# A nanobody against a bacterial thioredoxin family protein

A lysine in one of the target's helices stood out at this site, because both the first and third binding loops of the starting nanobody reached it. The target was a thioredoxin family protein from a Planctomycetales bacterium, or possibly one domain of it. All structures and changes in binding described here were computed, with none measured.

Target sequence: MRTLVLLSIAFATQLASAAEPALIGNNIAWRAEYDSAYREMQAEQRPMLVYIKSDACLYCRRMESTYNDPTVVNEVRGRFVPTVINSTTNPALARKLGARVYPTTVIISADGNIVDAIPGYLTADQFHARLRTAKTR

Starting nanobody: QVQLVESGGGLVQAGGSLRLSCAASGITINNFTMAWYRQDPGKQRALVARIVGDVITDYDDSVKGRFTISRDNAKNTVHLQMNSLKPEDTAVYYCNAESLFGSAEYWGQGTQVTVSS

This is the structural model for those sequences.
Amino acid sequence: MRTLVLLSIAFATQLASAAEPALIGNNIAWRAEYDSAYREMQAEQRPMLVYIKSDACLYCRRMESTYNDPTVVNEVRGRFVPTVINSTTNPALARKLGARVYPTTVIISADGNIVDAIPGYLTADQFHARLRTAKTR
Amino acid sequence: QVQLVESGGGLVQAGGSLRLSCAASGITINNFTMAWYRQDPGKQRALVARIVGDVITDYDDSVKGRFTISRDNAKNTVHLQMNSLKPEDTAVYYCNAESLFGSAEYWGQGTQVTVSS
Repeated sequence: MRTLVLLSIAFATQLASAAEPALIGNNIAWRAEYDSAYREMQAEQRPMLVYIKSDACLYCRRMESTYNDPTVVNEVRGRFVPTVINSTTNPALARKLGARVYPTTVIISADGNIVDAIPGYLTADQFHARLRTAKTR
Repeated sequence: QVQLVESGGGLVQAGGSLRLSCAASGITINNFTMAWYRQDPGKQRALVARIVGDVITDYDDSVKGRFTISRDNAKNTVHLQMNSLKPEDTAVYYCNAESLFGSAEYWGQGTQVTVSS
């Protein structure tokens, strides 16, 4: 594990809040806490995009490349409140959102309904097309 | 005050059908994962079917292909269509709502389903 995560946890403090995210990239401002992102969704009336991953997920590296594609970045930043969930550390939340495979992307409309669940890896073109057609209201 | 009110249970012969309904008040179900659980005497409640948003359904293997969960967000209701009923489907069935935000969880009072041979 990189110094960023382990060092912040190991010295004089506990691991709980530092269990969050592997760096996905610098282009999307991923919210660290699901509940805070959910409140932001309600306050901003913008749909929520939930990226659900696990620690041992080989296909997650490919999906993270998709999340760093400039066209996907622009769509996510323009339309969604983005957040990430690690199912290894929060399996109950991942299950509640319907994730059975990783990666999974879940779209929650501004009224709080889960309107899409995208299991597995998609290329940037496939994922962007899926985001453009998502019911967000 | 949150209420989940089940209806549609009763006595039916094996091979028959029932449609359970769950009417919610005090919450808007679109913010919830909705489910049906069953309880046999002396046992813990067991998941029968779950609907996550408008898009994901999850079924216990014993009911797959025979039961269908559905939701109507506009009417604030959830349904369980129970086809090809068997005596082993006899149980009390409970509606469950689990919030997508925070940890709130609600249960209905249950409805009896009895399947005779």

Numbering runs sequentially along each chain, without an antibody scheme. The lysine was Lys96. The nanobody's CDR3 loop touched it and the target's helical Tyr34, Asp35, Tyr38 and Arg39. CDR1 also reached the target loop at Asp111 and Gly112, while CDR2 lay along target residues Asn113 to Ala117 and near Leu97, Gly98 and Arg100.

Each mutant was built on and compared with the template, the best design up to that point. Substitutions always refer to the binder.

## Valine 52 to threonine

Changing valine 52 to threonine in CDR2 gave a mutant that ranked lower. Valine had packed against the target's Leu97 and Gly98, whereas threonine kept only Leu97, and packing with target Arg100 and Tyr38 was lost elsewhere. Threonine trades a methyl group for a hydroxyl, probably a poor exchange beside a leucine. The template kept valine.

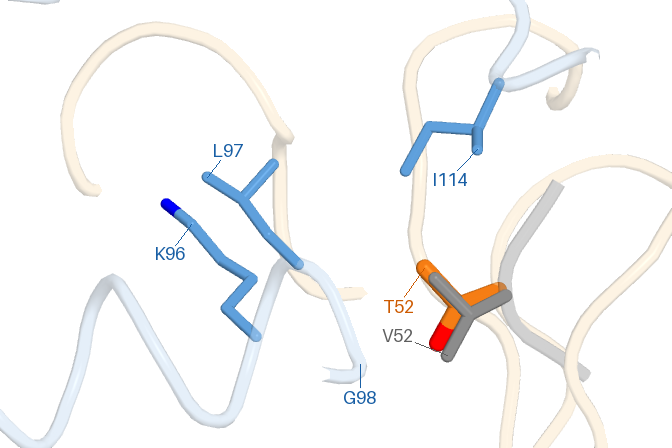
Valine 52 to threonine, with the old side chain in gray, the new one in orange, and target Lys96, Leu97, Gly98 and Ile114 in blue. Each close-up shows one of several predicted models, with close polar atoms joined by dashes; the text follows the consensus of the predictions, so the two can differ.

## Threonine 33 to valine

With threonine 33 changed to valine in CDR1, the nanobody was expected to be a stronger binder. A hydrogen bond to the backbone of target Lys96 gave way to packing on that residue, and the binder's Arg71 gained a hydrogen bond to target Asn113. Lysine has a long hydrocarbon stem, which may have suited a nonpolar neighbor. This mutant became the template.

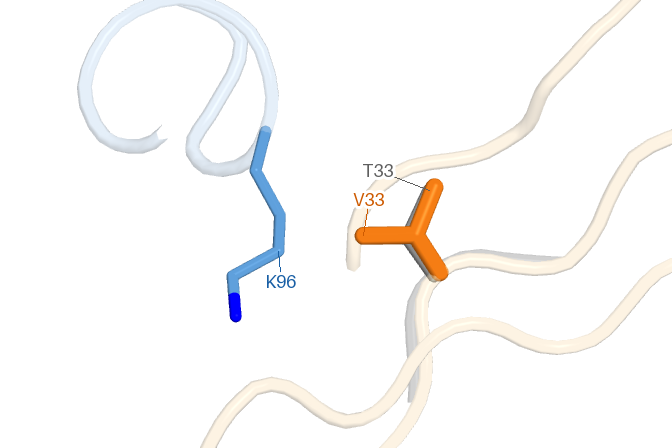
Threonine 33 to valine, beside target Lys96.

## Threonine 57 to histidine and leucine 100 to phenylalanine

Threonine 57 to histidine in CDR2, paired with leucine 100 to phenylalanine in CDR3, ranked far lower and was discarded. No reliable binding pose emerged. Thr57 had only grazed target Arg100, while Leu100 had packed on target Tyr38 and Ile114 and made a backbone hydrogen bond to Tyr34. A rigid ring may have crowded that spot, although the two substitutions could not be separated.

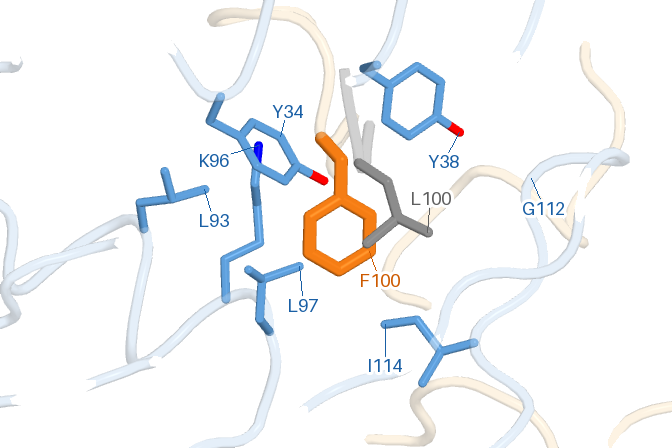
Leucine 100 to phenylalanine, overlaid on the template's pose near target Tyr34, Tyr38, Lys96 and Ile114.

## Leucine 100 to serine and phenylalanine 101 to methionine

A mutant combining leucine 100 to serine with phenylalanine 101 to methionine was far less likely to bind, by the model. It could not be placed with confidence and was dropped. Beside Leu100, Phe101 had rested on the target's Asp35, Tyr38 and Arg39. Removing leucine's nonpolar bulk and the aromatic ring together plausibly left CDR3 too little grip on this helix.

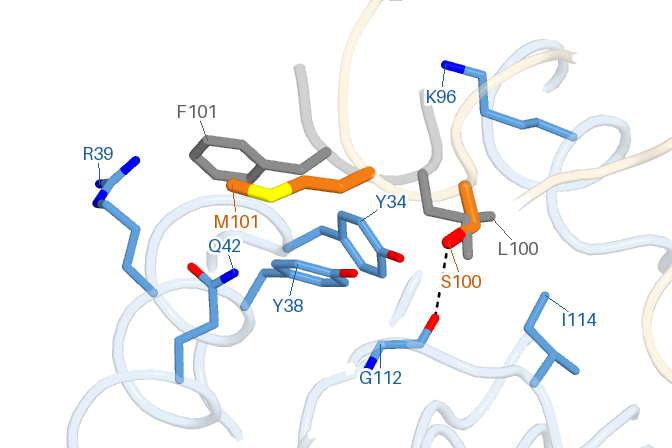
Leucine 100 to serine and phenylalanine 101 to methionine, near target Tyr34, Tyr38, Arg39 and Ile114.

## Valine 52 to isoleucine

Substituting valine 52 to isoleucine left the ranking about level. Isoleucine retained target Leu97 but lost Gly98, and the binder's Arg50 came near the like-charged target Arg95. Threonine had also lost Gly98, so its polarity now seemed the likelier reason for its lower rank. The template was unchanged.

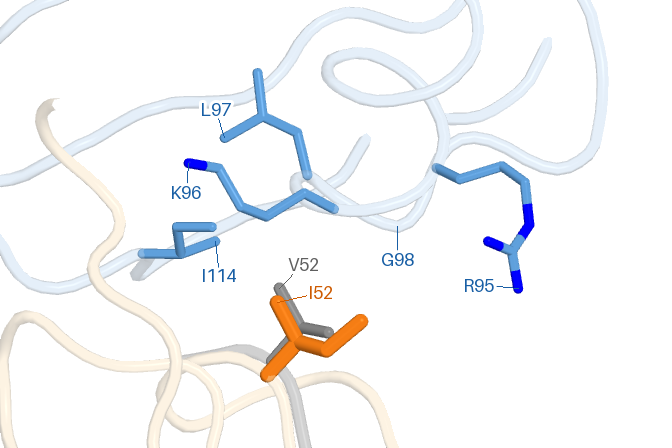
Valine 52 to isoleucine, with target Arg95, Lys96, Leu97, Gly98 and Ile114.

## Isoleucine 56 to histidine and aspartate 58 to glutamate

Isoleucine 56 to histidine and aspartate 58 to glutamate, both in CDR2, together ranked about the same as the template, which was retained. Position 56 moved its packing from target Gly98 and Ala117 to Arg100, while the salt bridge from position 58 switched from Arg100 to Arg95. The binder's Val55 gained target Ile114, but its Arg50 lost a hydrogen bond to the Arg95 backbone and sat near that residue's positive charge. Gains and losses may have canceled.

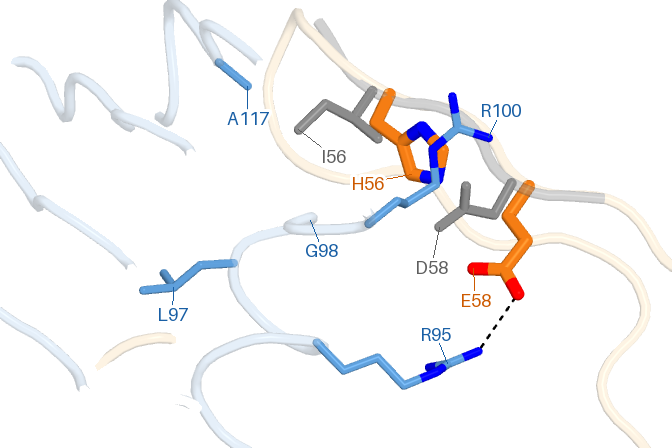
Isoleucine 56 to histidine and aspartate 58 to glutamate, with target Arg95, Gly98, Arg100 and Ala117.

## Arginine 50 to alanine and leucine 100 to arginine

Combining arginine 50 to alanine in CDR2 with leucine 100 to arginine produced what was expected to be a much weaker binder. Its pose was uncertain, and it was set aside. Alanine could not supply Arg50's side-chain hydrogen bond to the target Arg95 backbone, and the new arginine brought charge to a spot between target Tyr38 and Ile114. Either could have been responsible.

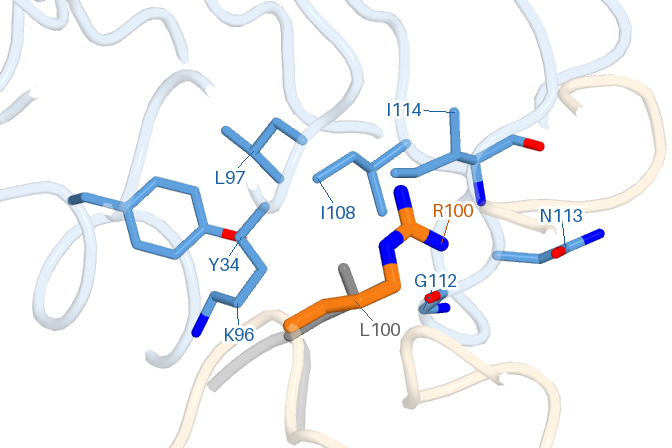
Leucine 100 to arginine, overlaid on the template's pose near target Tyr34, Lys96, Leu97 and Ile114.

## Phenylalanine 32 to tyrosine and alanine 104 to proline

The mutant carrying phenylalanine 32 to tyrosine in CDR1 and alanine 104 to proline in CDR3 ranked lower and was not kept. Neither position touched the target consistently, before or after, so contacts did not explain the result. A change in loop shape was one possibility.

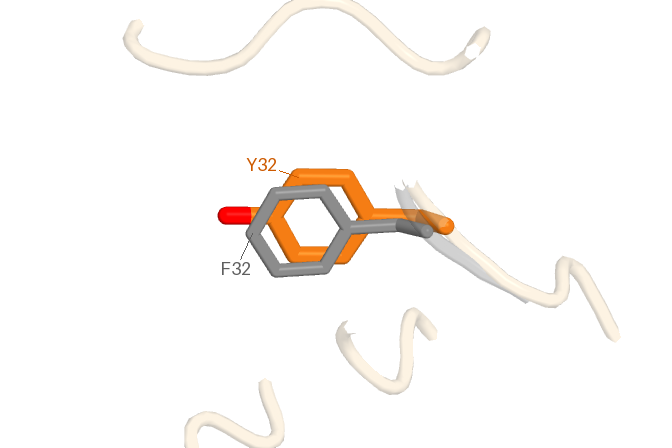
Phenylalanine 32 to tyrosine, with no target residue near enough to be drawn.

## Asparagine 31 to proline

Asparagine 31 to proline in CDR1 made the nanobody more likely to bind, by the model. Asparagine had hydrogen-bonded to the backbone of target Asp111; proline packed on Gly112 instead. The binder's Asn30 gained a hydrogen bond to Asp111, and its framework Asn73 replaced Arg71 as a partner for target Asn113. Proline restricts the backbone and may have held CDR1 in a shape that fitted this target loop. The mutant became the template.

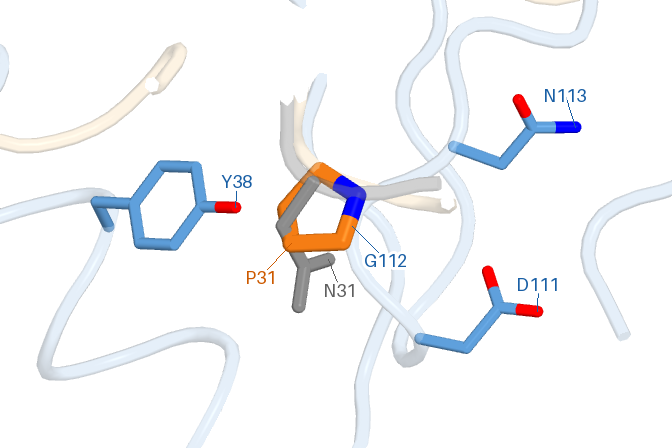
Asparagine 31 to proline, with target Tyr38, Asp111, Gly112 and Asn113.

## Valine 55 to alanine

A weaker binder was expected from valine 55 to alanine in CDR2. Valine had packed on the target strand at Val115 and Asp116, but alanine made no lasting contact. Its single methyl group was probably too short to reach, and valine stayed.

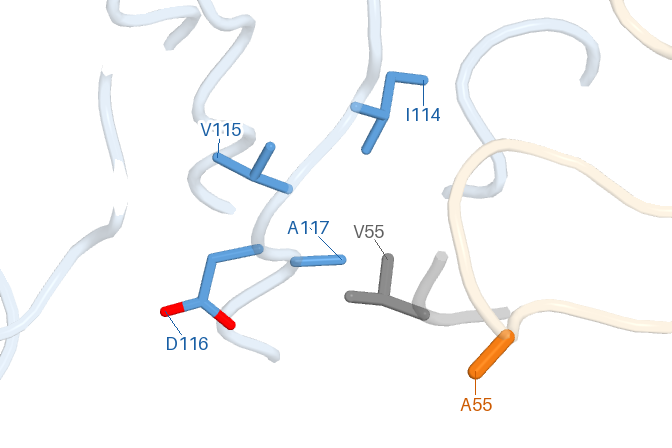
Valine 55 to alanine, beside target Ile114, Val115, Asp116 and Ala117.

## Aspartate 54 to glutamate

Aspartate 54 to glutamate in CDR2 ranked lower. Glutamate preserved the hydrogen bond to target Asn113 and the backbone-to-backbone bond with Ile114, and even added packing on Asn113. The contacts therefore offered no explanation, though a longer, more flexible side chain may cost more to hold still. Aspartate was retained.

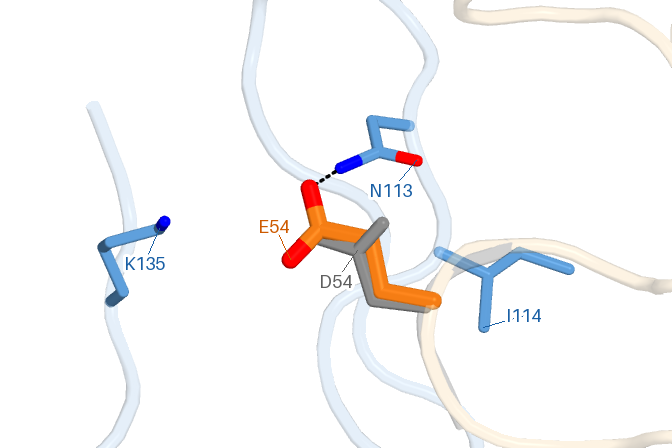
Aspartate 54 to glutamate, with target Asn113, Ile114 and Lys135.

## Aspartate 54 to alanine

By the model, aspartate 54 to alanine left the nanobody much less likely to bind. Alanine only brushed target Asn113 and Ile114, and the hydrogen bonds to both disappeared. Since alanine can make backbone bonds too, the aspartate side chain had probably helped position the main chain. The template stood.

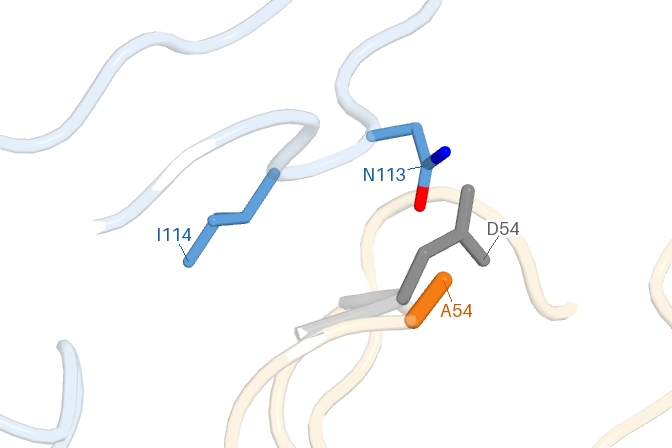
Aspartate 54 to alanine, beside target Asn113 and Ile114.

## Asparagine 30 to arginine and aspartate 58 to glutamate

Asparagine 30 to arginine in CDR1, together with aspartate 58 to glutamate, ranked lower and was not adopted. Arginine replaced a hydrogen bond to target Asp111 with a salt bridge and also packed on Asn113. However, glutamate lost the salt bridge to target Arg100, and the binder's Asn73 lost its bond to Asn113. The new charge pair apparently did not repay the losses, though neither substitution was tested alone.

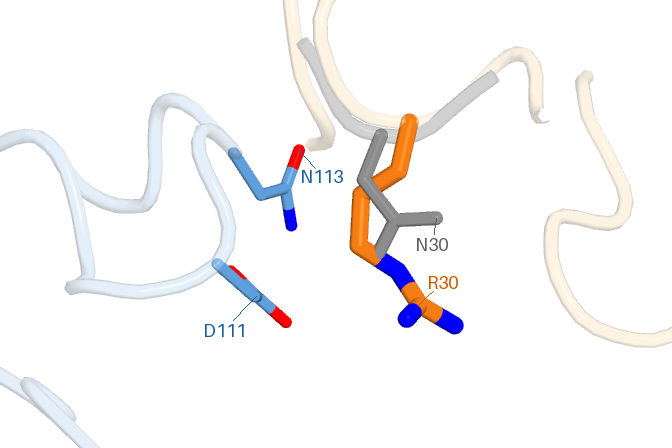
Asparagine 30 to arginine, with target Asp111 and Asn113.

## Aspartate 54 to tyrosine

The aspartate 54 to tyrosine mutant ranked far lower and was discarded. Tyrosine packed on target Asn113, but the hydrogen bonds to Asn113 and the Ile114 backbone were gone. Taken with alanine and glutamate, this suggested that the position needed those bonds and made them best with a short acidic side chain.

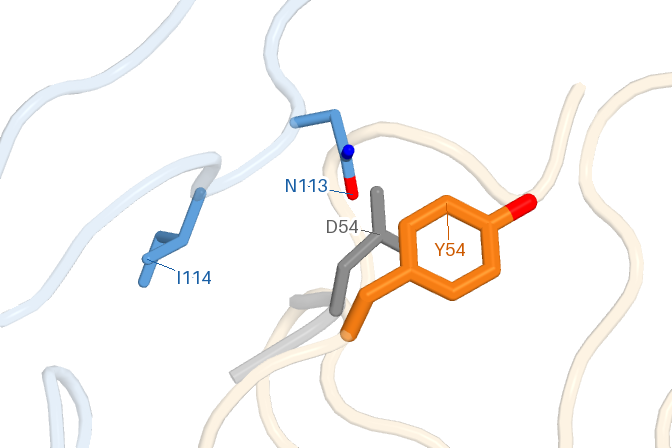
Aspartate 54 to tyrosine, beside target Asn113 and Ile114.

## Valine 52 to isoleucine and isoleucine 56 to histidine

Valine 52 to isoleucine plus isoleucine 56 to histidine ranked higher, and this mutant became the template. Position 52 shifted from target Leu97 to Lys96 and Gly98, and position 56 from Gly98 and Ala117 to Arg100, where a ring can lie against arginine's flat end. The binder's Val55 gained target Ile114 and Ala117, and its Leu100 gained Lys96. Hydrogen bonds from binder Arg50 to the Arg95 backbone and from binder Gly102 to Lys96 were lost.

Both substitutions had appeared in level-ranking mutants of an earlier template. The gain may have come from their joint repacking of CDR2, and neither could be credited alone.

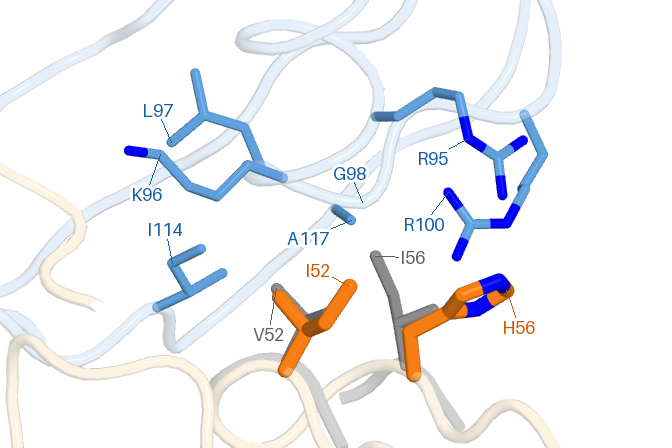
Valine 52 to isoleucine and isoleucine 56 to histidine, with target Lys96, Leu97, Gly98, Arg100 and Ala117.

## Isoleucine 52 to leucine

Isoleucine 52 to leucine was expected to give a weaker binder. Packing moved from target Lys96 and Gly98 to Leu97 and Ile114, although the binder's Gly102 regained its backbone bond to Lys96. The two side chains are isomers, so shape probably mattered: isoleucine, like valine, branches next to the backbone. Isoleucine stayed.

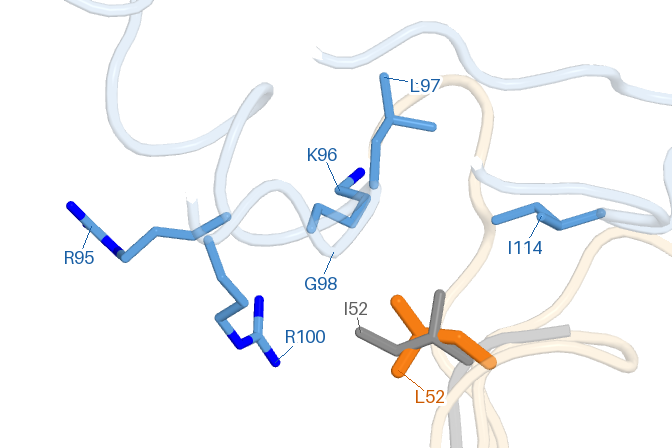
Isoleucine 52 to leucine, with target Lys96, Leu97, Gly98 and Ile114.

## Valine 55 to lysine

Valine 55 to lysine ranked far lower and was dropped. Valine had covered target Ile114 through Ala117, whereas lysine made no persistent contact, even with the acidic Asp116 available. The binder's Ile52 also lost target Gly98. As with alanine, the result suggested that this stretch favored compact nonpolar bulk.

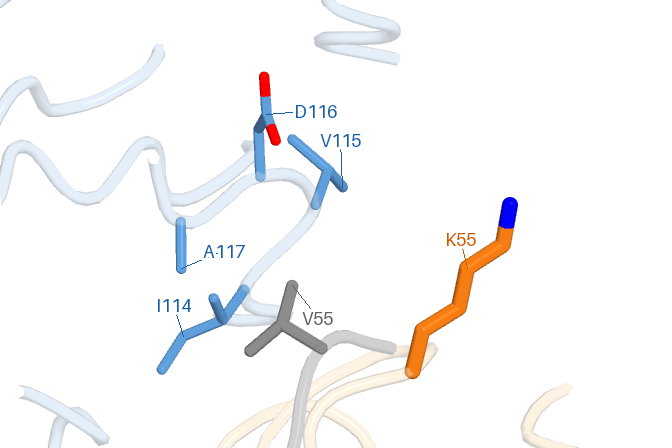
Valine 55 to lysine, beside target Ile114, Val115, Asp116 and Ala117.

## Glycine 53 to tryptophan

With glycine 53 changed to tryptophan in CDR2, binding was far less likely, by the model. No dependable pose was found. Glycine had lightly touched target Asn113 and Ile114, so there was probably no room for a large ring beside Asp54's hydrogen bonds; the loop may also have needed glycine's backbone freedom. The template kept glycine.

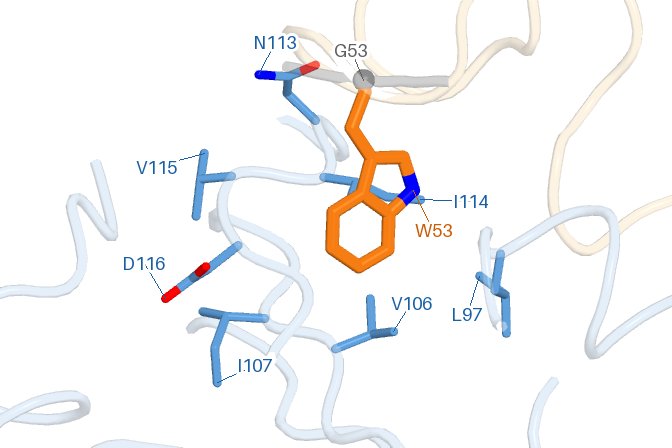
Glycine 53 to tryptophan, overlaid on the template's pose near target Leu97, Asn113, Ile114 and Val115.

## The final design

The best design carried asparagine 31 to proline, threonine 33 to valine, valine 52 to isoleucine and isoleucine 56 to histidine. It ranked far higher than the starting nanobody, and its interface was predicted with confidence.

Final nanobody: QVQLVESGGGLVQAGGSLRLSCAASGITINPFVMAWYRQDPGKQRALVARIIGDVHTDYDDSVKGRFTISRDNAKNTVHLQMNSLKPEDTAVYYCNAESLFGSAEYWGQGTQVTVSS

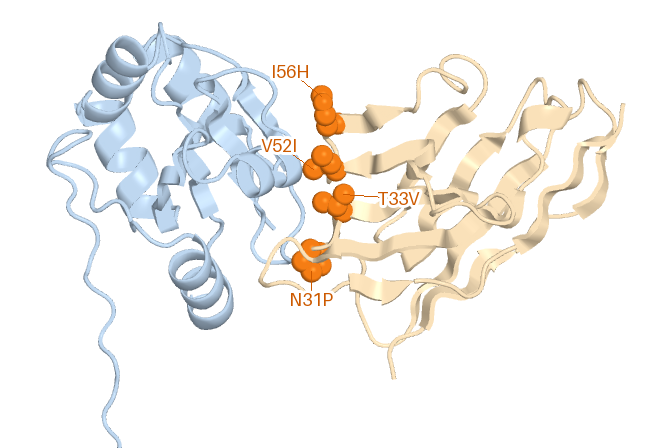
The final complex, with the target in pale blue, the binder in pale orange and the side chains that differ from the start as orange spheres.

## What this target wants from a binder

The predictions favored a close fit of CDR2 along target Asn113 to Ala117: glycine at binder position 53, aspartate at 54 for hydrogen bonds, and valine at 55 for packing. A nonpolar side chain branched near the backbone suited position 52. Isoleucine did best there when paired with His56, which joined Asp58 against target Arg100.

In CDR1, they favored proline at 31 against target Gly112, with Asn30 bonding to Asp111. Valine was preferred to threonine at 33, although its packing on target Lys96 was not evident in the final complex. In CDR3, Glu98, Ser99 and Leu100 met Lys96, Leu100 also packed on target Ile114, and Phe101 covered the helix around Tyr38. Every mutant that replaced Leu100 ranked far lower, but each carried a second substitution, so the case for leucine was suggestive only.

The predictions argued against bulk at 53, replacing the aspartate at 54, a tiny or long charged residue at 55, and threonine or leucine at 52. Fit appeared to matter more than added polar contacts, since each improvement gave up a hydrogen bond in a mutant that gained new packing.